# A minibinder against a putative E. coli LRR protein

An arginine on a short β-strand stands out in this site on a putative leucine-rich repeat (LRR) protein from Escherichia coli, beside a patch of leucines and isoleucines. The effects described here came from a structural model, so they are plausible predictions that no measurement has checked.

Target: MNNNALRNIDIDRLSSVTYFSAAHNQLEFVQLESCEWLQYLNLSHNQLTDIVAGNKNELLLLDLSHNKLTSLHNDLFPNLNTLLINNNLLSEIKIFYSNFCNVQTLNAANNQLKYINLDFLTYLPSIKSLRLDNNKITHIDTNNTSDIGTYSP

Starting binder: SPMTEDEVKREVRRLVAAGQATRLIIRLAAIYLAFLKAAAGDDSQVDPDEDDLPFRVRRLPDGGREIEIL

The two are predicted to dock like this:
Amino acid sequence: MNNNALRNIDIDRLSSVTYFSAAHNQLEFVQLESCEWLQYLNLSHNQLTDIVAGNKNELLLLDLSHNKLTSLHNDLFPNLNTLLINNNLLSEIKIFYSNFCNVQTLNAANNQLKYINLDFLTYLPSIKSLRLDNNKITHIDTNNTSDIGTYSP
Amino acid sequence: SPMTEDEVKREVRRLVAAGQATRLIIRLAAIYLAFLKAAAGDDSQVDPDEDDLPFRVRRLPDGGREIEIL
């Protein structure tokens, strides 16, 4: 009942919010680009196939677990500490250099991940707790640096 | 040609003692050990032989495994 009302009304009222939870609903889409001050965001247990969060410089915890996500977008979460993306349909996790430098807890269990690459391991410098169980991982790729690092003065 | 759990643990201990266990190596070894335990169907929740490693692999109540980097 409330999905459309949340997207249409709460965006303007949520712009100063630091704490937002809409867990255990039937949300299929959420747009939060105006909520730049969020520190805690829980959208777990919905039907999300995608999320457009925009950059969230203050975000500390992001819970997207138990949805239908097939990918994560290139949003920037430079202060993120805890990322819960377990129980989705992810086939890869793309990590960009600055996105997850402070992440200490990553739960990616129960997805469709096929391999772990060097970028995954390199770009999580603060990682302390990691779950990758119940995926389809058959390879840990350690040899993909030859093309990237060969051009330098 | 895959390494056994004992071989992984031996190699990690060797690199730690030599001061050559980089963060990348520690993470790789921890992930690999977790996959070896899952493939073997290891039901044990604790392995005291691993107390000296720079990581922990724990079996959780839901049957999954948590990798903790120390």
């Amino acid at each position: 009942m409330n999905n459309n009302a949340l997207r249409n009304i709460d965006i303007d009222r949520l712009s100063s919010v630091t704490y937002f939870s809409a867990a255990h609903n039937q949300l299929e889409f959420v747009q939060l680009e105006s909520c730049e001050w969020l520190q805690y965001l829980n959208l777990s247990h919905n039907q999300l196939t995608d999320i457009v969060a925009g950059n969230k410089n203050e975000l500390l915890l992001l819970d997207l677990s138990h949805n239908k996500l097939t990918s994560l977008h290139n949003d920037l979460f430079p202060n993120l500490n805890t990322l819960l993306i377990n129980n989705n349909l992810l086939s890869e996790i793309k990590i960009f250099y600055s996105n997850f430098c402070n992440v200490q807890t990553l739960n990616a269990a129960n997805n469709q991940l096929k391999y772990i690459n060097l970028d995954f391991l390199t770009y999580l410098p603060s990682i302390k707790s990691l779950r990758l169980d119940n995926n389809k991982i058959t390879h840990i790729d350690t040899n993909n640096t030859s093309d990237i690092g060969t051009y330098s003065p | 040609s895959p390494m056994t759990e004992d071989e992984v643990k031996r190699e990690v201990r060797r690199l730690v003692a030599a001061g050559q266990a980089t963060r990348l190596i520690i993470r790789l070894a921890a992930i690999y050990l977790a996959f070896l335990k899952a493939a073997a169907g290891d039901d044990s929740q604790v392995d005291p032989d691993e107390d000296d490693l720079p990581f922990r692999v724990r079996r959780l109540p839901d049957g999954g495994r948590e990798i903790e980097i120390l």

Below, residues numbered up to 70 are the binder's and those above 100 are the target's. The binder's second helix laid L24, L28, I31 and F35 across the hydrophobic patch, while I67 and I69 in its second strand paired with the target backbone at L130 and K128. Each round edited the reference, meaning the best design so far.

## Round 1: R27K, F35E, L60K

Once R27K, F35E and L60K were in the sequence, predicted affinity was far lower. R27 had hydrogen-bonded to the backbone of L121, L124 and P125, F35 had covered I137 and I140, and L60 had leaned on R131. No reliable pose emerged. Charge against the isoleucines or beside R131 could be responsible, but the edits were not separated.

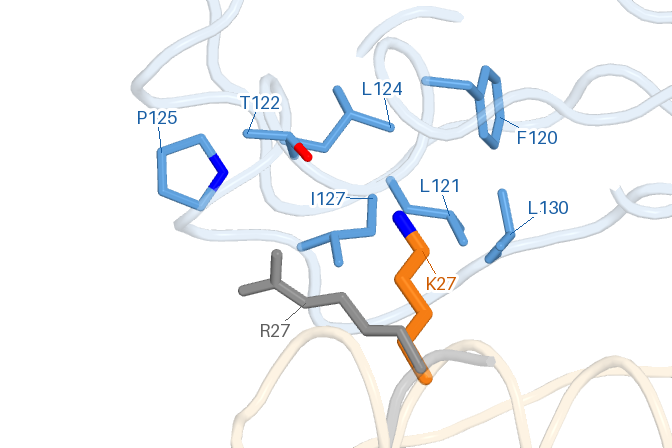
R27K near L121, L124 and P125, overlaid on the earlier pose, with the old side chain gray, the new one orange and target residues blue. Dashes in these pictures mark polar contacts in a single prediction; a bond that most other predictions lack is treated as absent in the text.

## Round 2: E66M

Predicted binding after E66M was far worse than that of the reference. E66 had hydrogen-bonded to S129, and the methionine variant could not be placed with confidence. Methionine is a poor hydrogen-bond partner, which may explain the loss.

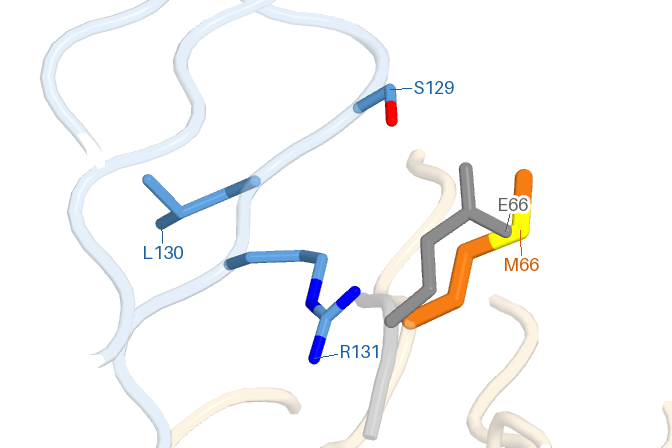
E66M beside S129 and R131, overlaid on the earlier pose.

## Round 3: R27W

Here R27W raised predicted binding, and the variant became the reference. The arginine's backbone hydrogen bonds gave way to a broad ring lying against L121 and I127 through L130. R23 gained a hydrogen bond to the L124 backbone, while I67 lost side-chain contact with L130. The extra buried surface probably outweighed the lost bonds.

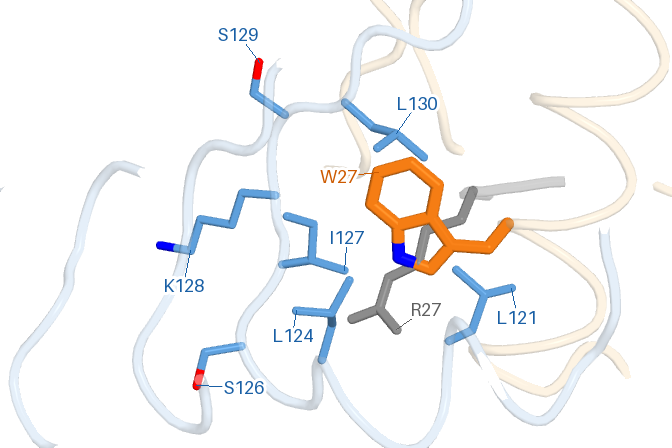
R27W among L121, I127, K128, S129 and L130.

## Round 4: R23K, I67K, I69L

What R23K, I67K and I69L did to predicted binding was reduce it sharply. R23 had bonded to the backbone of L124 and P125, and both isoleucines had paired with the target strand. The model found no dependable arrangement. Lysine and leucine favor strands less than isoleucine does, though no single edit could be blamed.

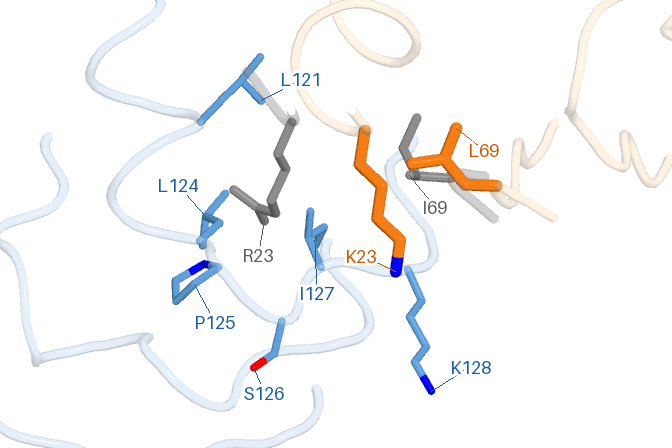
R23K and I69L near L124, P125, I127 and K128.

## Round 5: Y32F

With Y32F, predicted binding came out weaker than for the reference. Tyrosine on the second helix had touched I140 and Y151, whereas phenylalanine kept only Y151, and neighboring L36 lost that partner. The missing hydroxyl may have let the ring settle differently.

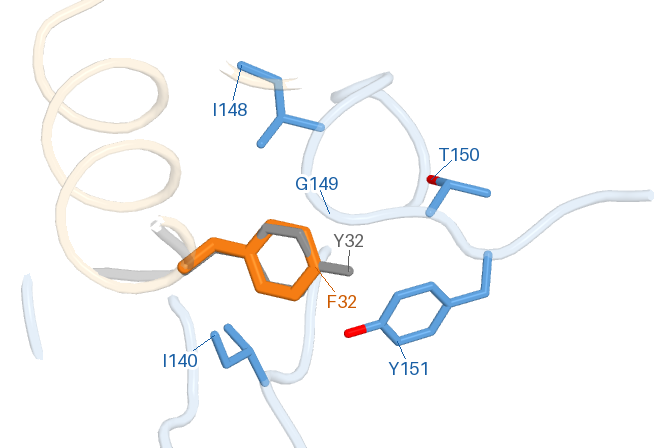
Y32F near I140 and Y151.

## Round 6: I67G

Once I67G was in place, computed affinity was much lower. I67 had paired with the L130 backbone, and the variant had no trustworthy pose. Glycine can make the same backbone bonds, but its flexibility probably undermined the strand.

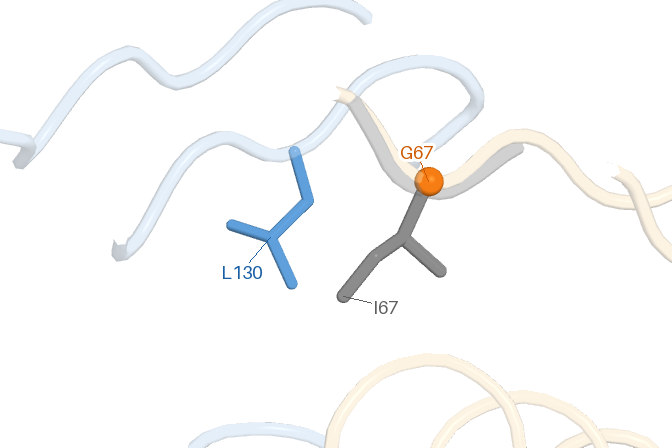
I67G opposite L130.

## Round 7: E66Y

Modelled binding after E66Y fell far below that of the reference. E66 had bonded to S129 and rested against R131, while the tyrosine variant could not be docked reliably. Together with E66M, this suggested that a carboxylate suited the polar, positively charged spot better than a bulky neutral group.

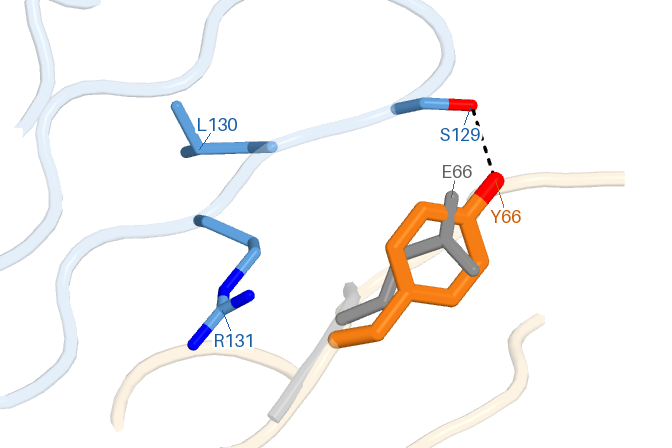
E66Y beside S129 and R131.

## Round 8: I31V, F35W, D62E

Here I31V, F35W and D62E lowered predicted binding greatly. I31 had sat among I116, L121, L130, L132 and I140, F35 had met L132, I137 and I140, and D62 had formed a salt bridge with R131. The pose became uncertain. Resizing two packed side chains may have spoiled the fit, but the longer acid could also have contributed.

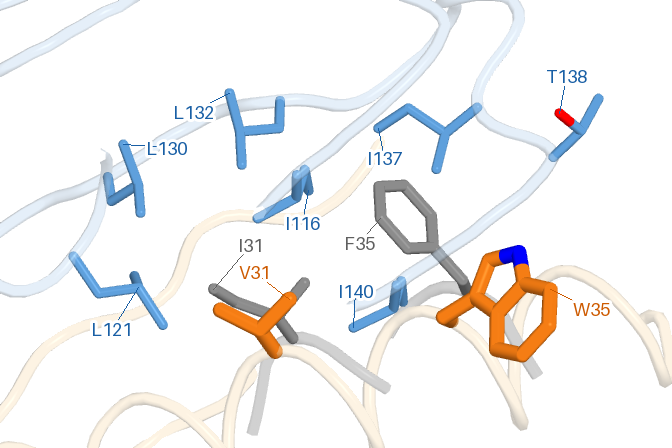
I31V and F35W against L130, L132, I137 and I140.

## Round 9: V12A, L15I, R23L

The effect of V12A, L15I and R23L was a steep drop in predicted binding. In the first helix, V12 had only grazed I148 and L15 had no lasting target contact. Leucine could not supply R23's hydrogen bonds to L124 and P125, though the other edits might have disturbed the binder's fold. No credible pose remained to settle the question.

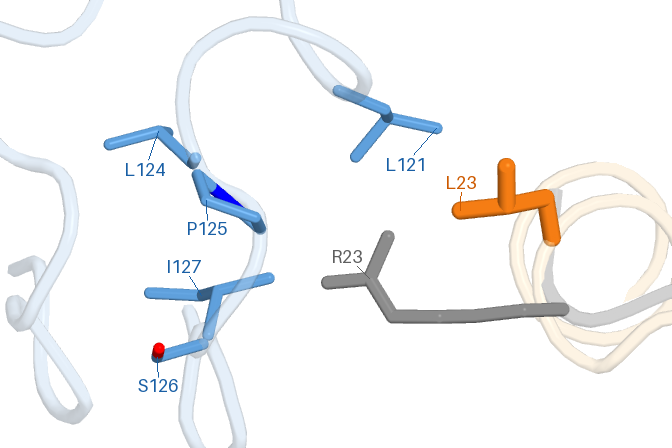
R23L near L124 and P125, overlaid on the earlier pose.

## Round 10: L24R

With L24R, predicted binding came out stronger, and the edit was carried forward. Leucine had touched L118, L121 and T122. Arginine kept the two leucine contacts and added a salt bridge to D119 and a hydrogen bond to the T142 backbone. Its long stem and charged tip seemed to suit the border between hydrophobic and polar surface.

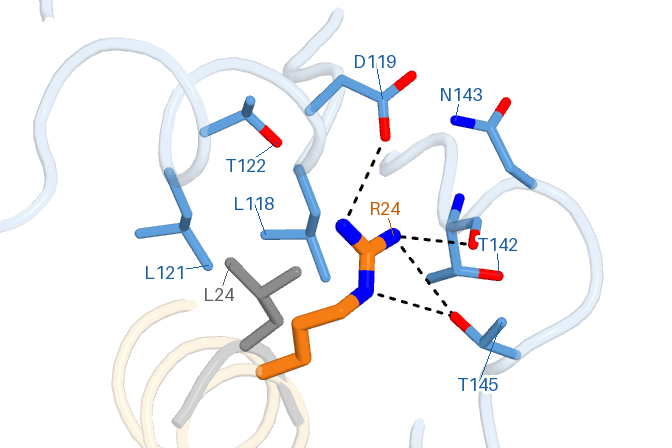
L24R near L118, D119, L121 and T142.

## Round 11: A30G

Once A30G was introduced, predicted affinity was essentially unchanged, and the reference stayed. Neither residue made steady contact with the target, and the second helix apparently tolerated a glycine here.

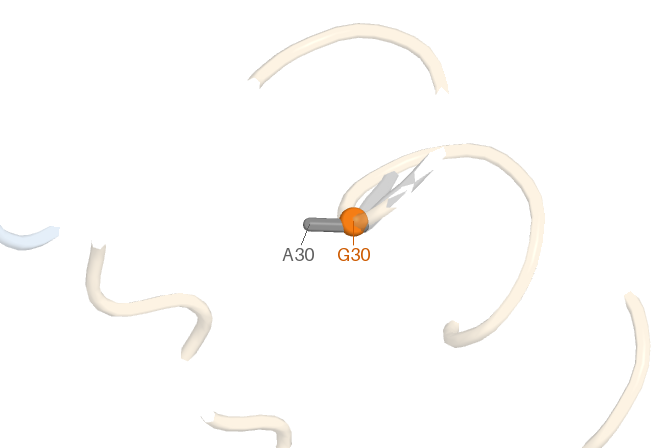
A30G, with no target residue close enough to draw.

## Round 12: E68K

Predicted binding after E68K was on par with that of the reference, and the edit was not kept. Both side chains merely brushed K128 and S129, which probably explains why reversing the charge mattered so little.

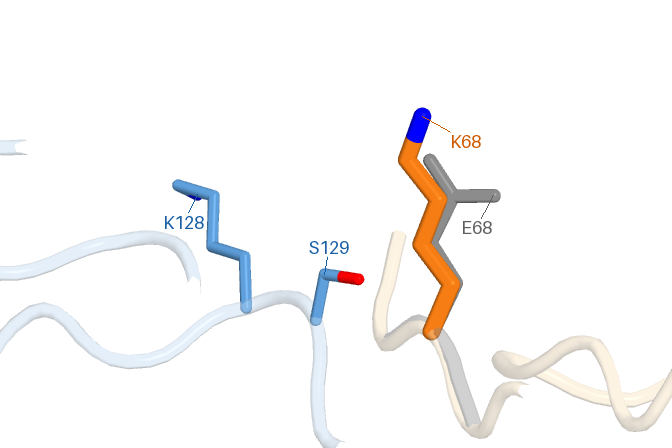
E68K near K128 and S129.

## Round 13: W27T, F35V, Q45E

Here W27T, F35V and Q45E raised predicted binding, giving a new reference. Threonine kept only L121 of the tryptophan's partners, and R23 moved its hydrogen bond from the L124 backbone to that of I127. Valine reached I137, I140 and Y151, where phenylalanine had by then touched only I137. Loop position 45 stayed clear of the target. Smaller side chains may have let the helix seat better, but the credit could not be divided.

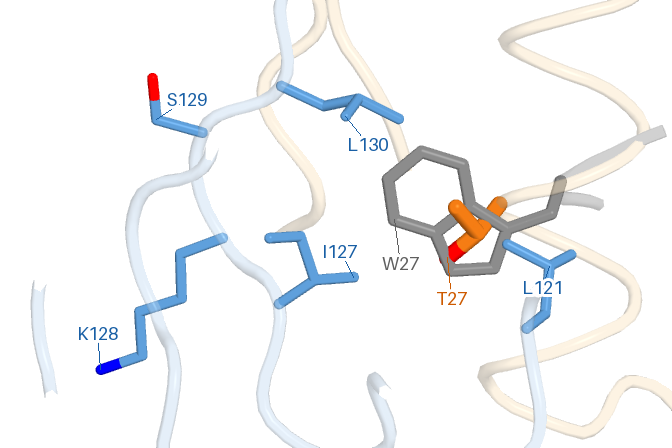
W27T near L121, I127, K128 and L130.

## Round 14: I69E

What I69E did to modelled binding was cut it severely. The backbone pairing with K128 disappeared, the pose shifted, and R23 lost its bond to I127. Glutamate formed no salt bridge with the lysine, and its weaker strand preference may have frayed the pairing.

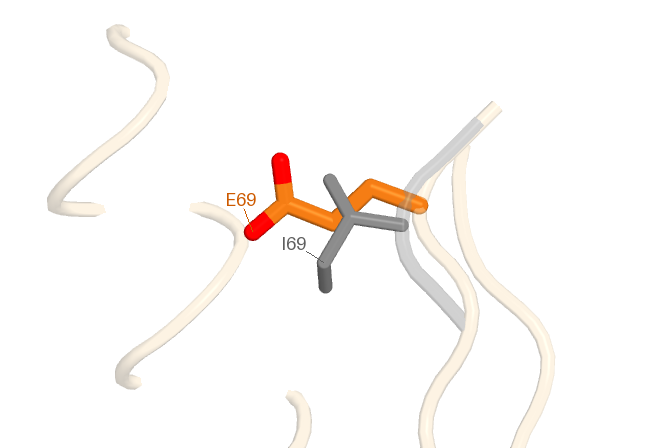
I69E, with the old binder overlaid on the new pose and no target residue close enough to draw.

## Round 15: I31F

With I31F, predicted binding came out far weaker than for the reference. Isoleucine had nestled among I116, L130 and L132. The ring gave up L130 and reached I137 and I140, while V35 lost I137 and L28 lost T142. It probably crowded its neighbors out of position.

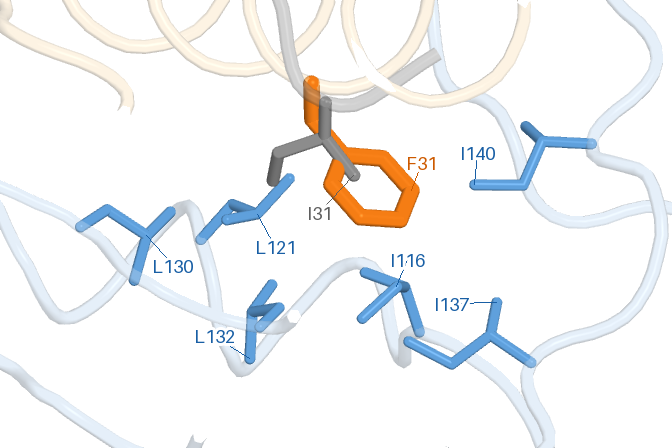
I31F among I116, L130, L132, I137 and I140.

## Round 16: D62E

Once D62E was made on its own, predicted affinity was lower. Both acids formed a salt bridge with R131 from the binder's loop, so the contacts did not explain the drop. The longer side chain may have cost more to hold still.

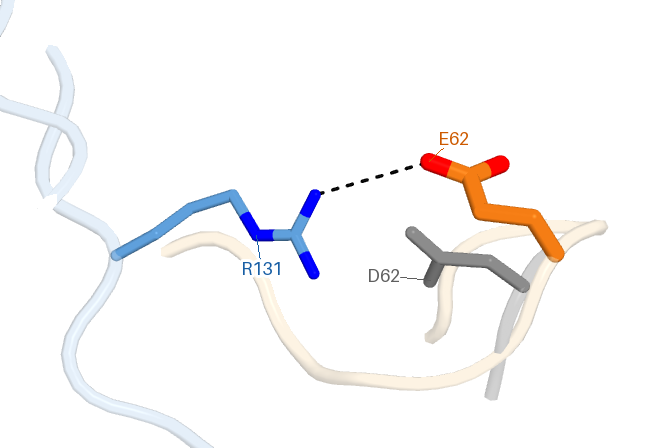
D62E beside R131.

## Round 17: V35T, L36S, L60S

Computed binding after V35T, L36S and L60S was much worse than that of the reference. Threonine only skimmed I137 and I140, and both helix positions lost Y151. In the first strand, S60 replaced L60's packing against R131 with a hydrogen bond, and R65 gained bonds to R131 and D133. These polar gains apparently could not make up for the lost hydrophobic contact.

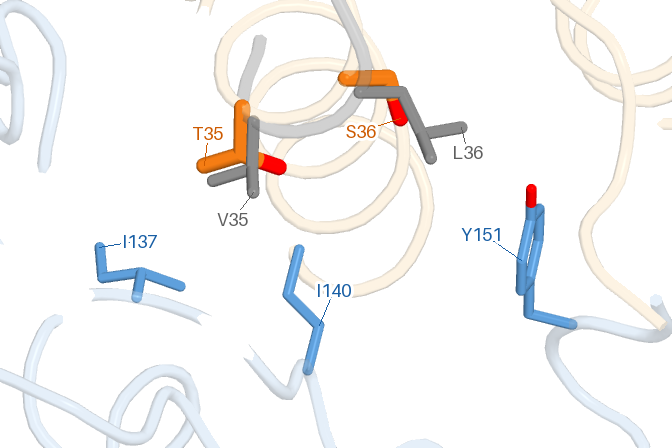
V35T and L36S near I137, I140 and Y151.

## Round 18: V35I

Here V35I lowered predicted binding. Isoleucine retained I137 and I140 but lost Y151, as did P2 near the binder's N-terminus. The extra methyl group may have nudged that tyrosine away.

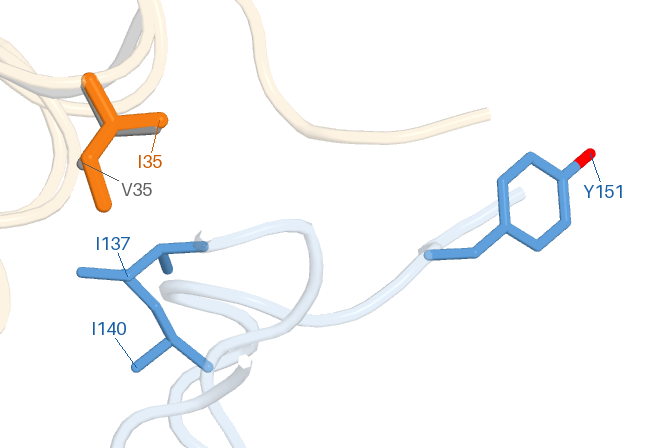
V35I near I137, I140 and Y151.

## Round 19: L28I, Y32R, G41A

The effect of L28I, Y32R and G41A was a large fall in predicted binding. I28 kept L121 and T142 but lost L118 and I140. R32 made only glancing contacts where tyrosine had rested on I140 and G149, and loop position 41 stayed away from the target. Poorer coverage of I140 was a likely cause, though no edit was isolated.

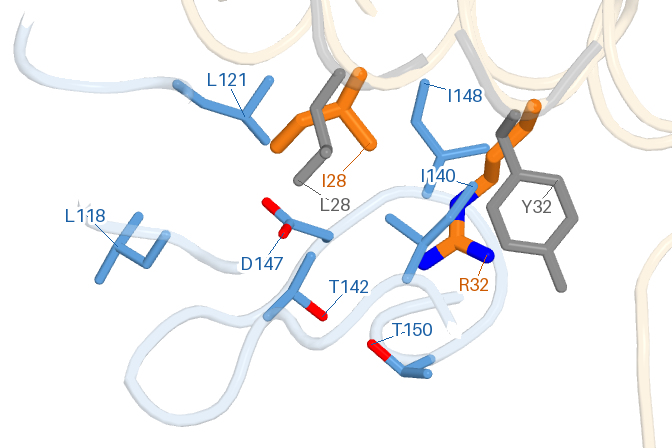
L28I and Y32R near L118, L121, I140 and T142.

## The best design

The round 13 design was the best overall, with a confidently modelled interface and far better predicted binding than the start. It differed from the start by L24R, R27T, F35V and Q45E.

Final binder: SPMTEDEVKREVRRLVAAGQATRRIITLAAIYLAVLKAAAGDDSEVDPDEDDLPFRVRRLPDGGREIEIL

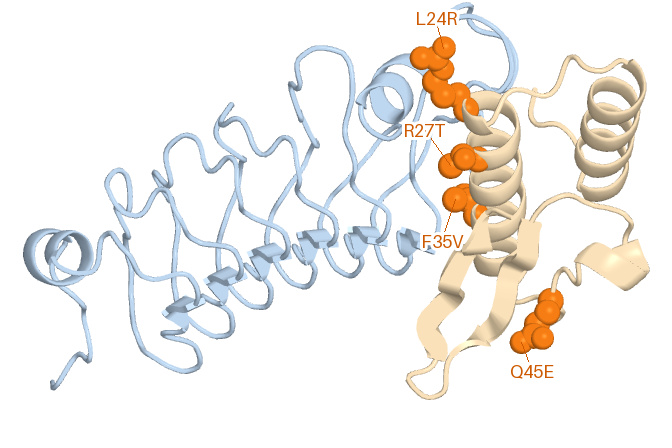
The final complex, with the target pale blue, the binder pale orange and side chains that differ from the start as orange spheres.

## What this target wants

The predictions favored a closely fitted, largely hydrophobic helix face: L28 against L118, L121, I140 and T142, I31 against I116, L130 and L132, Y32 over I140, and V35 and L36 toward Y151. At its edge they favored R23 bonding to the target backbone and arginine at 24, although the D119 salt bridge did not persist in the final model. Position 27 accepted quite different side chains that touched L121.

They also favored strand-forming isoleucines at 67 and 69 to pair with L130 and K128, glutamate at 66 beside S129, and aspartate at 62 for R131, with L60 alongside. Positions 30 and 68 tolerated the edits tried.

The models argued against added bulk at 31, isoleucine in place of V35, removing the Y32 hydroxyl, lengthening D62, bulky neutral residues at 66, glycine at 67 and glutamate at 69. Polar replacements on the hydrophobic face also fared poorly, though these were only tried alongside other edits.